# Mutating a nanobody against Cmr5

The target is the CRISPR type III-B/RAMP module-associated protein Cmr5 from Paenibacillus aquistagni.

Target sequence: MKSIDHHYAKVAYQCVMQQSEATGSEAESYGRLCHKFPSMVMLNGLRLTATYFYSNHKEDPAYLRYLEDMGQALNFAEWNNIPDAEYRHLSRNALQASIWFKRYAEAILHVNAEQISLYKEGAQK

Starting nanobody, numbered sequentially along the chain: QVQLQESGGGLVQAGGSLRLSCAASGSTISGNKTTWYRQAPGKQREWVATMTRKGKGYYASSVEGRFTLSRDNAKNTVYLQMNSLKPEDTAVYYCNLLTDEGSYWGQGTQVTVSS

Predicted starting complex, target first:
């Protein structure tokens, strides 16, 4: 437990620090996804969340950057094809790792938590 | 079409060194993120090192201080210098290029470190 948290914290720090070197709009977009991801996993599950992130990368590259960075923390790369046997453990680990990404988005990117509403996302379609 | 070719793997004794290369075509290394992963038989793929879009290197704890990233933009190639190799470093090493258009992988290069 303690050593896996140190791994997540180290990877999240490095990934988020990379985004601090980007333009303000790129960093803000990535930071907002750091807040959005754990909320979406809690609400919709990992598989739907990962599919949503993957399918939106053409509109905003931050979605794929976040997924690839999360994969770095989890040693996982196939977001389009999450094995059923690993799903529960991967979902728990993704939530755990995402807390570090969220903390560093606030501390390093200065992107505050934004409340994500299912009604607002649906209306924005 | 983006293609990546890893090279530089081989057999080396513990304590030895190797330099891996990841050469890209169809996209540039400069301005994109390049990551090395490795996978030993029967084990999960493991993050090794990342070259940021601006050329800064980050390393997993297990290799920090022993492995060093560099790049040659004219050759469109990222290098992983691996020093003080240990048997635990034995794996197929994969290069990943992350662009705004997608995520691309090479076929890997085998590194074997004998005791």
């Amino acid at each position: 437990m303690k050593s896996i948290d140190h791994h997540y914290a180290k990877v999240a720090y490095q990934c988020v620090m990379q985004q601090s070197e980007a333009t303000g709009s790129e960093a803000e977009s990535y930071g907002r996804l750091c807040h959005k991801f754990p909320s979406m996993v809690m609400l919709n599950g990992l598989r739907l969340t990962a599919t949503y992130f993957y399918s939106n990368h053409k509109e905003d590259p931050a979605y794929l950057r976040y997924l690839e960075d999360m994969g770095q923390a989890l040693n996982f790369a196939e977001w389009n094809n999450i094995p059923d046997a690993e799903y529960r453990h991967l979902s728990r680990n993704a939530l755990q790792a995402s807390i570090w990404f969220k903390r560093y988005a606030e501390a390093i990117l200065h992107v505050n938590a934004e409340q994500i509403s299912l009604y607002k996302e649906g209306a924005q379609k | 079409q983006v293609q990546l070719q890893e090279s530089g793997g081989g057999l080396v004794q513990a304590g030895g060194s190797l330099r891996l290369s990841c050469a890209a075509s169809g996209s540039t290394i400069s301005g994109n993120k390049t990551t090395w992963y490795r996978q030993a038989p029967g084990k999960q793929r493991e993050w090794v090192a990342t070259m940021t879009r601006k050329g800064k290197g980050y390393y997993a704890s297990s290799v920090e201080g022993r492995f060093t990233l560099s790049r040659d933009n004219a050759k469109n190639t990222v290098y992983l210098q691996m020093n003080s190799l240990k048997p635990e470093d034995t794996a197929v090493y994969y290069c990943n290029l992350l662009t705004d258009e997608g995520s691309y992988w090479g076929q890997g290069t085998q590194v074997t470190v004998s005791s």

All structures and binding effects here are computed predictions, not measurements.

1. Relative to the starting design, our first incumbent, Lys54 to Glu with Tyr59 to Leu seems to strongly disfavor complex formation. In the binder's CDR2, Lys54 lies against the target's Glu21, and Tyr59 makes a backbone hydrogen bond with the target's Lys10. The mutant cannot be placed reliably on the target. I suspect repulsion between the new glutamate and Glu21, but the two mutations are not separated.

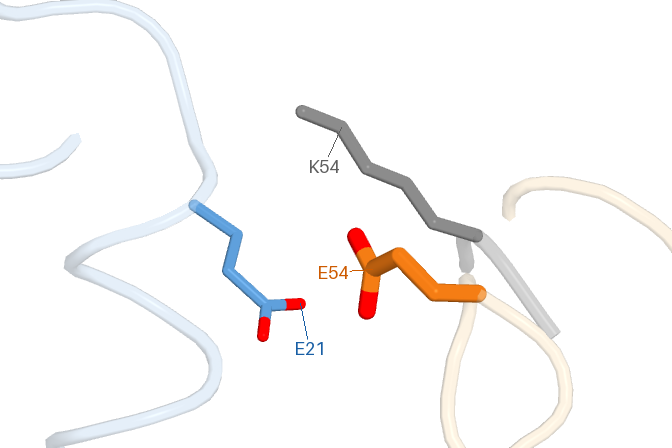
Lys54 to Glu beside the target's Glu21, with the old side chain gray, the new one orange and target residues blue. These views use one predicted model apiece and draw its polar contacts as dashes; the text counts only contacts that most of the models share.

2. My guess is that Ser103 to Asp greatly weakens binding. This CDR3 serine hydrogen-bonds to the target's Glu68, and the mutant has no dependable binding mode. Aspartate probably fails because it replaces a hydroxyl donor with a negative charge facing another carboxylate.

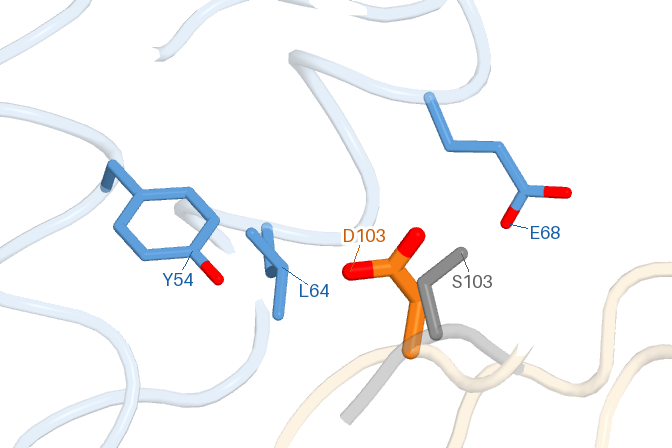
Ser103 to Asp, with the target's Tyr54, Leu64 and Glu68.

3. The Arg53 to His variant is predicted to bind about as tightly as the incumbent. In CDR2, Arg53 forms a salt bridge with the target's Glu26 but also sits near its positively charged Arg65. Histidine gives up both, instead resting against and hydrogen-bonding to the target's Gln18, while the binder's Trp47 picks up the target's His7. The gains and losses apparently cancel, so Arg53 stays.

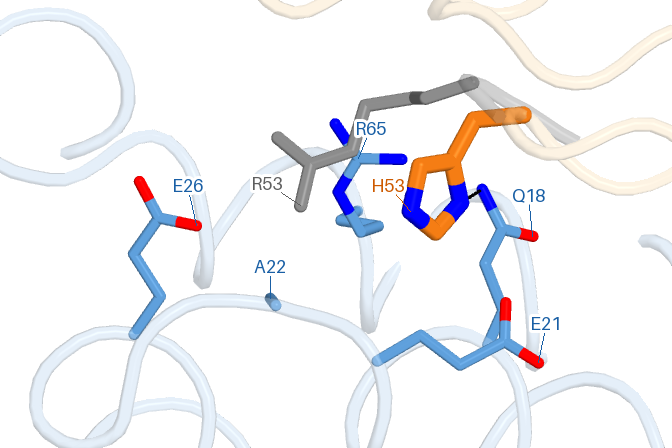
Arg53 to His, with the target's Gln18, Glu21, Ala22, Glu26 and Arg65.

4. The likely effect of Arg53 to Asp is that binding gets weaker. No reliable arrangement of the complex emerges. An acid might seem a good partner for the target's Arg65, but it would also face Glu26. Since histidine is tolerated, I blame the negative charge more than the missing salt bridge.

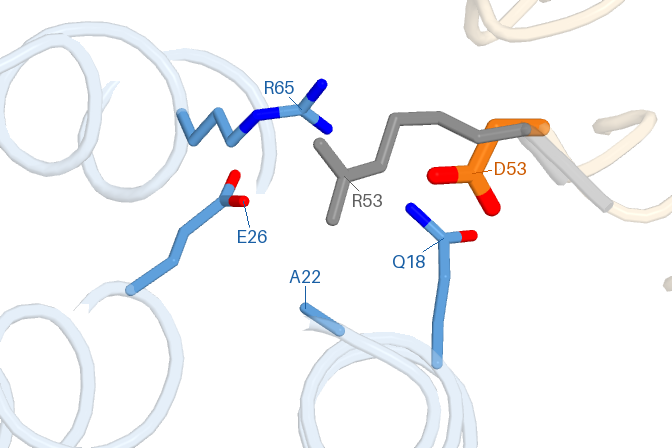
Arg53 to Asp, with the target's Gln18, Ala22, Glu26 and Arg65.

5. Thr50 to Asn, compared with the incumbent, produces much tighter predicted binding. The CDR2 threonine only grazes the target's Gln72, whereas asparagine hydrogen-bonds to it. The amide reaches farther and can both donate and accept, which plausibly suits a glutamine partner. This design becomes the incumbent.

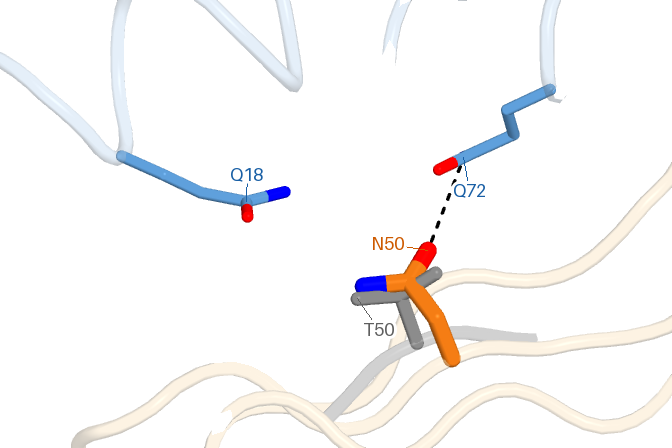
Thr50 to Asn, with the target's Gln18 and Gln72.

6. Changing Lys33 to Arg and Asp100 to Asn is expected to hurt binding badly. In CDR1, arginine keeps the lysine's salt bridge to the target's Asp69 but drops its hydrogen bond to Gln72. In CDR3, Asn100 still touches the target's Pro61 but forfeits the salt bridge to Arg65. The binder also loses the Asn50 bond to Gln72 and the Trp47 contact with the target's Val11. The larger arginine may disturb the network around Gln72, though either mutation could contribute.

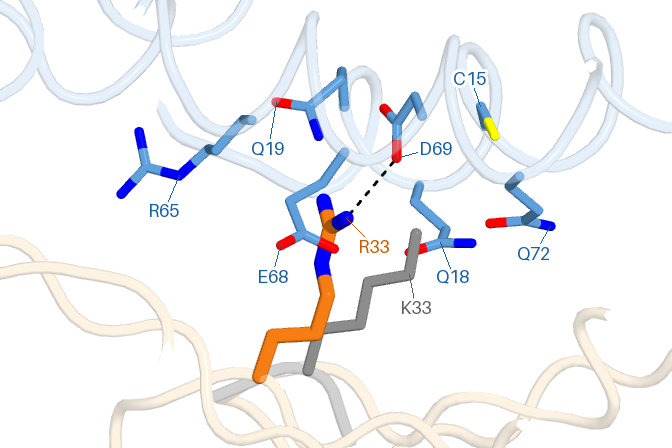
Lys33 to Arg, with the target's Cys15, Gln18, Gln19, Arg65, Glu68, Asp69 and Gln72.

7. Relative to the incumbent, Lys54 to Arg with Asp100 to Asn seems to disfavor complex formation. Arg54 stays against the target's Glu21 and adds a salt bridge to it. Asn100 remains on the target's Pro61, but its salt bridge to Arg65 becomes a hydrogen bond. Both designs carrying Asn100 lose ground, which suggests the charge there matters, although it is never removed on its own.

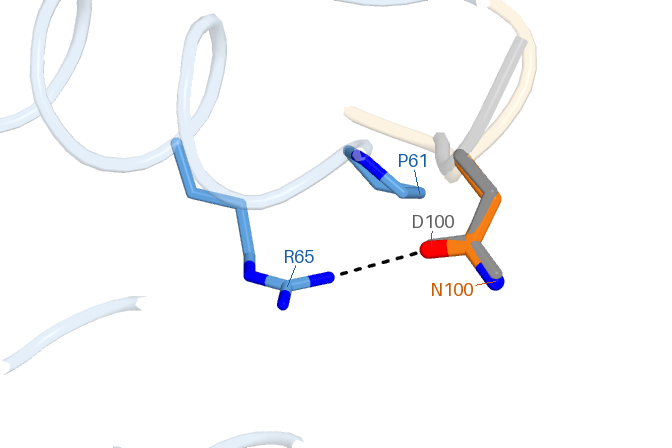
Asp100 to Asn, with the target's Pro61 and Arg65.

8. My guess is that Tyr58 to Trp with Leu98 to Val strengthens binding. In CDR2, the tyrosine lies on the target's Gln14 and Gln18, and the broader tryptophan covers Tyr13 and Gln14. In CDR3, the leucine touches the target's Leu64, Arg65 and Glu68, and the shorter valine keeps only Glu68. The binder's framework Arg45 also comes to rest on the target's Phe76 and Ala77, hydrogen-bonding to the Phe76 backbone. The binder may be settling a little differently, but I cannot divide the credit. Both mutations enter the incumbent.

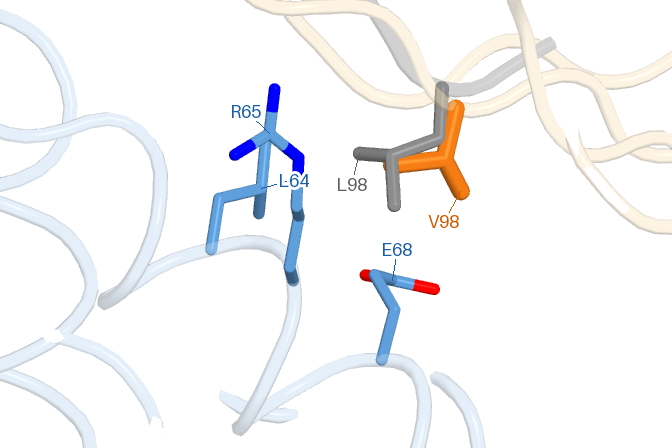
Leu98 to Val, with the target's Leu64, Arg65 and Glu68.

9. The variant with Thr52 to Ser and Glu101 to Asp is modelled as binding about as tightly as the incumbent. In CDR2, serine keeps the threonine's contact with the target's Gln18 and adds a hydrogen bond to Glu21. In CDR3, a glancing contact with the target's His57 becomes a backbone hydrogen bond. The binder's Asn50 trades a bond to Gln14 for one to Gln18, and Trp58 gains Met17 and Gln18, but Arg45 no longer rests on Phe76 and Ala77. This looks like an even exchange, and neither mutation is kept.

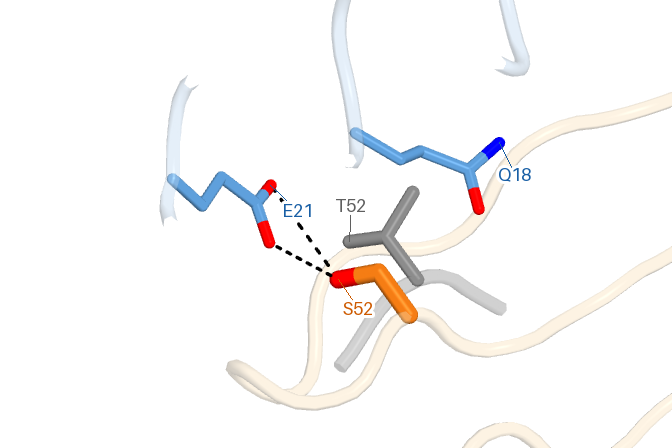
Thr52 to Ser, with the target's Gln18 and Glu21.

10. The likely effect of Ile29 to Val with Thr52 to Ser is that binding gets neither stronger nor weaker. Position 29, in CDR1, makes no lasting target contact with either side chain. Ser52 again bonds to the target's Glu21, Asn50 bonds to Gln18, and Trp58 spreads onto Met17 and Gln18, while Arg45 lets go of Phe76 and Ala77. The repetition suggests that the serine drives this rearrangement. The incumbent stands.

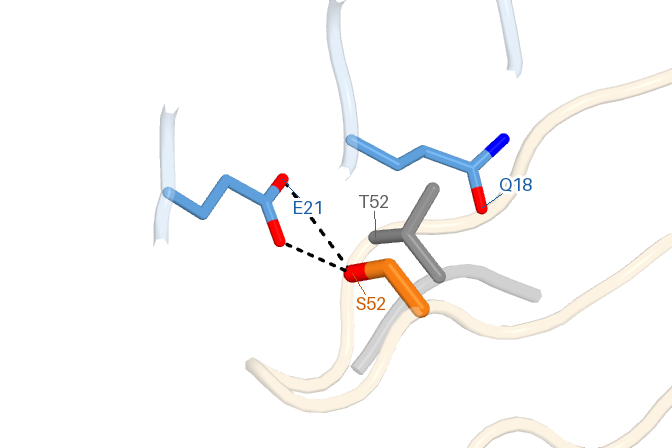
Thr52 to Ser, shown near the target's Gln18 and Glu21.

11. Glu101 to Asp alone produces predicted binding roughly equivalent to the incumbent's. Either acid only brushes the target's His57. The binder's Arg53 gains contact with the target's Gln18, and Arg45 loses Phe76. Side-chain length seems to matter little at this peripheral position, and the glutamate stays.

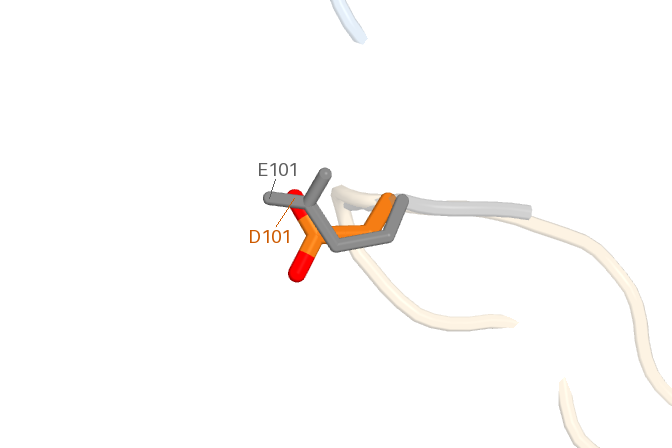
Glu101 to Asp, with no target residue close enough to be drawn.

12. Changing Thr52 to Val and Arg53 to Tyr is predicted to hurt binding severely. In the incumbent, Thr52 touches the target's Gln18, while Arg53 makes a backbone hydrogen bond with Gln18, bonds to Gln19 and pairs with Glu26. The mutant finds no convincing placement. Removing a hydroxyl and adding a bulky ring may both be poor fits for this polar patch.

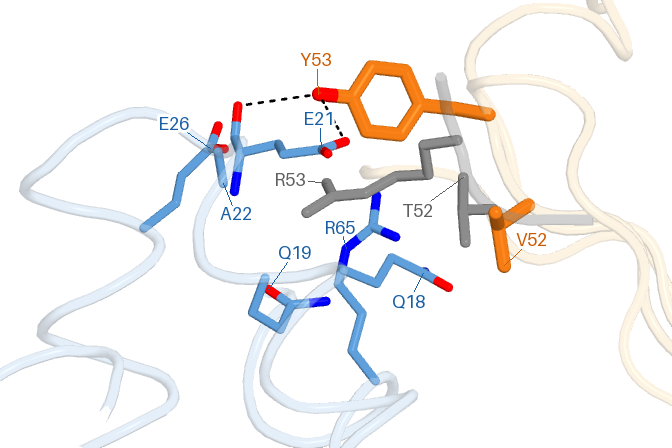
Arg53 to Tyr and Thr52 to Val, with the target's Gln18, Gln19, Glu21, Ala22, Glu26 and Arg65.

13. Relative to the incumbent, Arg53 to Val with Gly102 to Arg seems to strongly disfavor complex formation. The binder's position becomes too uncertain to read contacts from. Valine cannot reproduce the arginine's side-chain bonds to the target's Gln19 and Glu26. Gly102, in CDR3, only skims the target's Leu64, but an arginine there could crowd the interface or alter the loop. Either might be responsible.

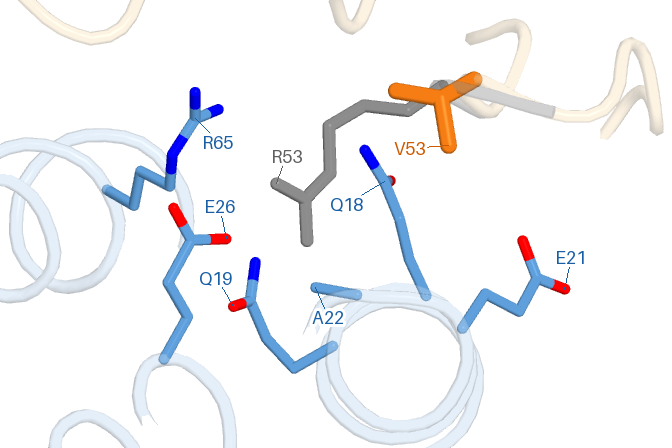
Arg53 to Val, with the target's Gln18, Gln19, Glu21, Ala22, Glu26 and Arg65.

14. My guess is that Lys33 to Arg with Trp58 to Ile greatly weakens binding. The lysine bonds to the target's Asp69 and Gln72, and the tryptophan covers its Tyr13 and Gln14. With both replaced, no trustworthy complex is found. Arg33 again appears in a much poorer design, but losing the aromatic ring could explain the result just as well.

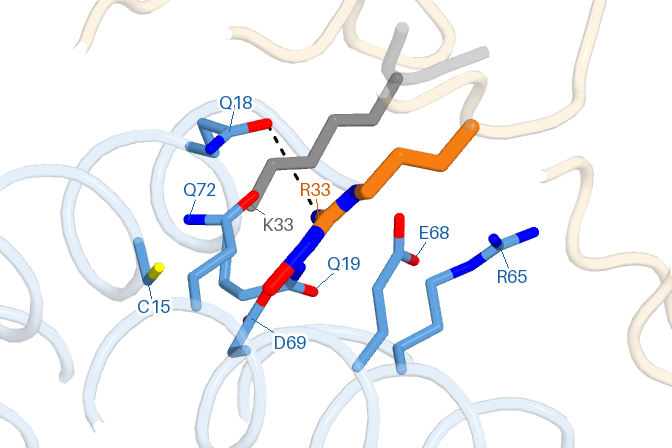
Lys33 to Arg, shown among the target's Cys15, Gln18, Gln19, Arg65, Glu68, Asp69 and Gln72.

15. The variant with Thr52 to Ser and Asn96 to His is predicted to bind more tightly than the incumbent. Ser52 keeps the target's Gln18 and bonds to Glu21. The binder's Asn50 gains Gln18, Trp58 gains Met17 and Trp47 gains Gln14, while Arg45 releases Phe76 and Ala77. Because the earlier serine designs were neutral, I suspect His96 or the combination. Yet this CDR3 histidine, like the asparagine, hardly reaches the target's Glu68, so its contacts do not explain the gain. Both mutations are carried forward.

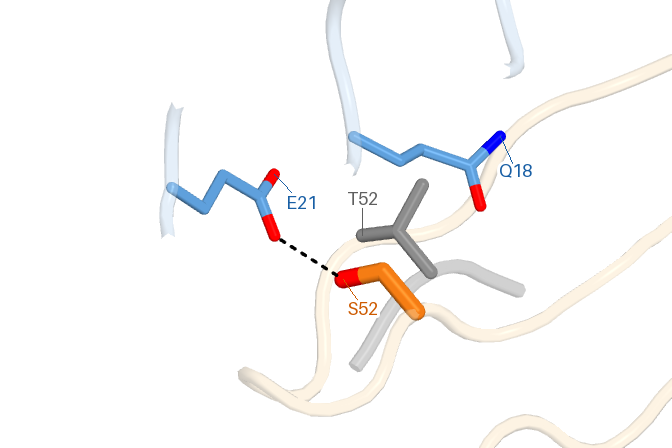
Thr52 to Ser, alongside the target's Gln18 and Glu21.

16. The likely effect of Trp58 to Ile alone is that binding gets much weaker. Tryptophan now spans the target's Gln14, Met17 and Gln18, whereas isoleucine reaches only Gln14. The binder's Trp47 also loses Val11 and Gln14, and its Gln44 no longer rests on the target's Asn75. A new hydrogen bond from Lys54 to the target's Glu21 backbone does not compensate. With tyrosine and tryptophan both workable, I infer that this helical surface needs a broad ring, and hydrophobicity alone is insufficient. Trp58 stays.

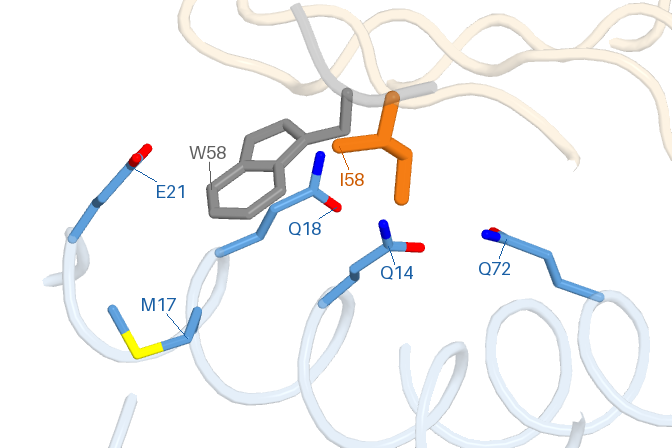
Trp58 to Ile, with the target's Gln14, Met17, Gln18, Glu21 and Gln72.

The best design is the fifteenth, carrying Thr50 to Asn, Thr52 to Ser, Tyr58 to Trp, Asn96 to His and Leu98 to Val. Its interface is modelled with confidence, and its predicted binding is far better than the starting nanobody's.

Final sequence: QVQLQESGGGLVQAGGSLRLSCAASGSTISGNKTTWYRQAPGKQREWVANMSRKGKGWYASSVEGRFTLSRDNAKNTVYLQMNSLKPEDTAVYYCHLVTDEGSYWGQGTQVTVSS

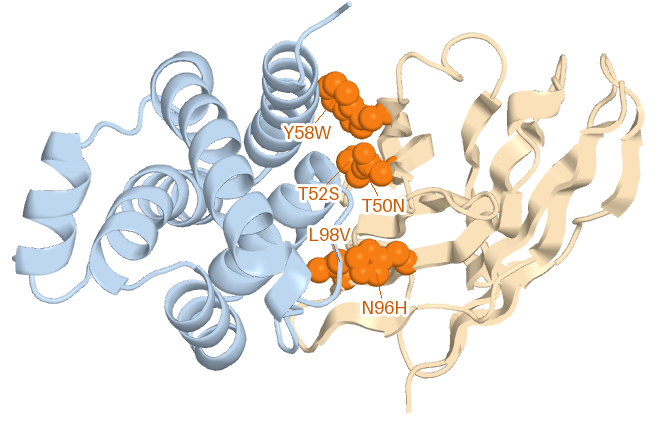
The whole final complex, with the target pale blue, the binder pale orange and the side chains that differ from the start as orange spheres.

The predictions favor a binder that lays aromatic rings on the target's helices and surrounds them with well-matched polar groups. Trp58 covers the target's Gln14, Met17 and Gln18, and the unmutated framework Trp47 covers Val11, Gln14 and Gln72. The clearest single gain is the amide at binder position 50, which ends up bonding to the target's Gln18 and Gln72. Small hydroxyl side chains suit positions 52 and 103, facing the target's Glu21 and Glu68. Val98 and His96 belong to improved designs, though neither is tested alone.

The favored charge pairs put the binder's Lys33 at Asp69, Asp100 at Arg65 and Arg53 at Glu26, although histidine served about as well at 53. The clearest things to avoid are aspartate at 53 or 103, near the target's own acids, and isoleucine in place of the ring at 58. Arg33, Asn100, Glu54 and greasy replacements at 52 or 53 also look unfavorable, but that evidence comes only from paired mutations.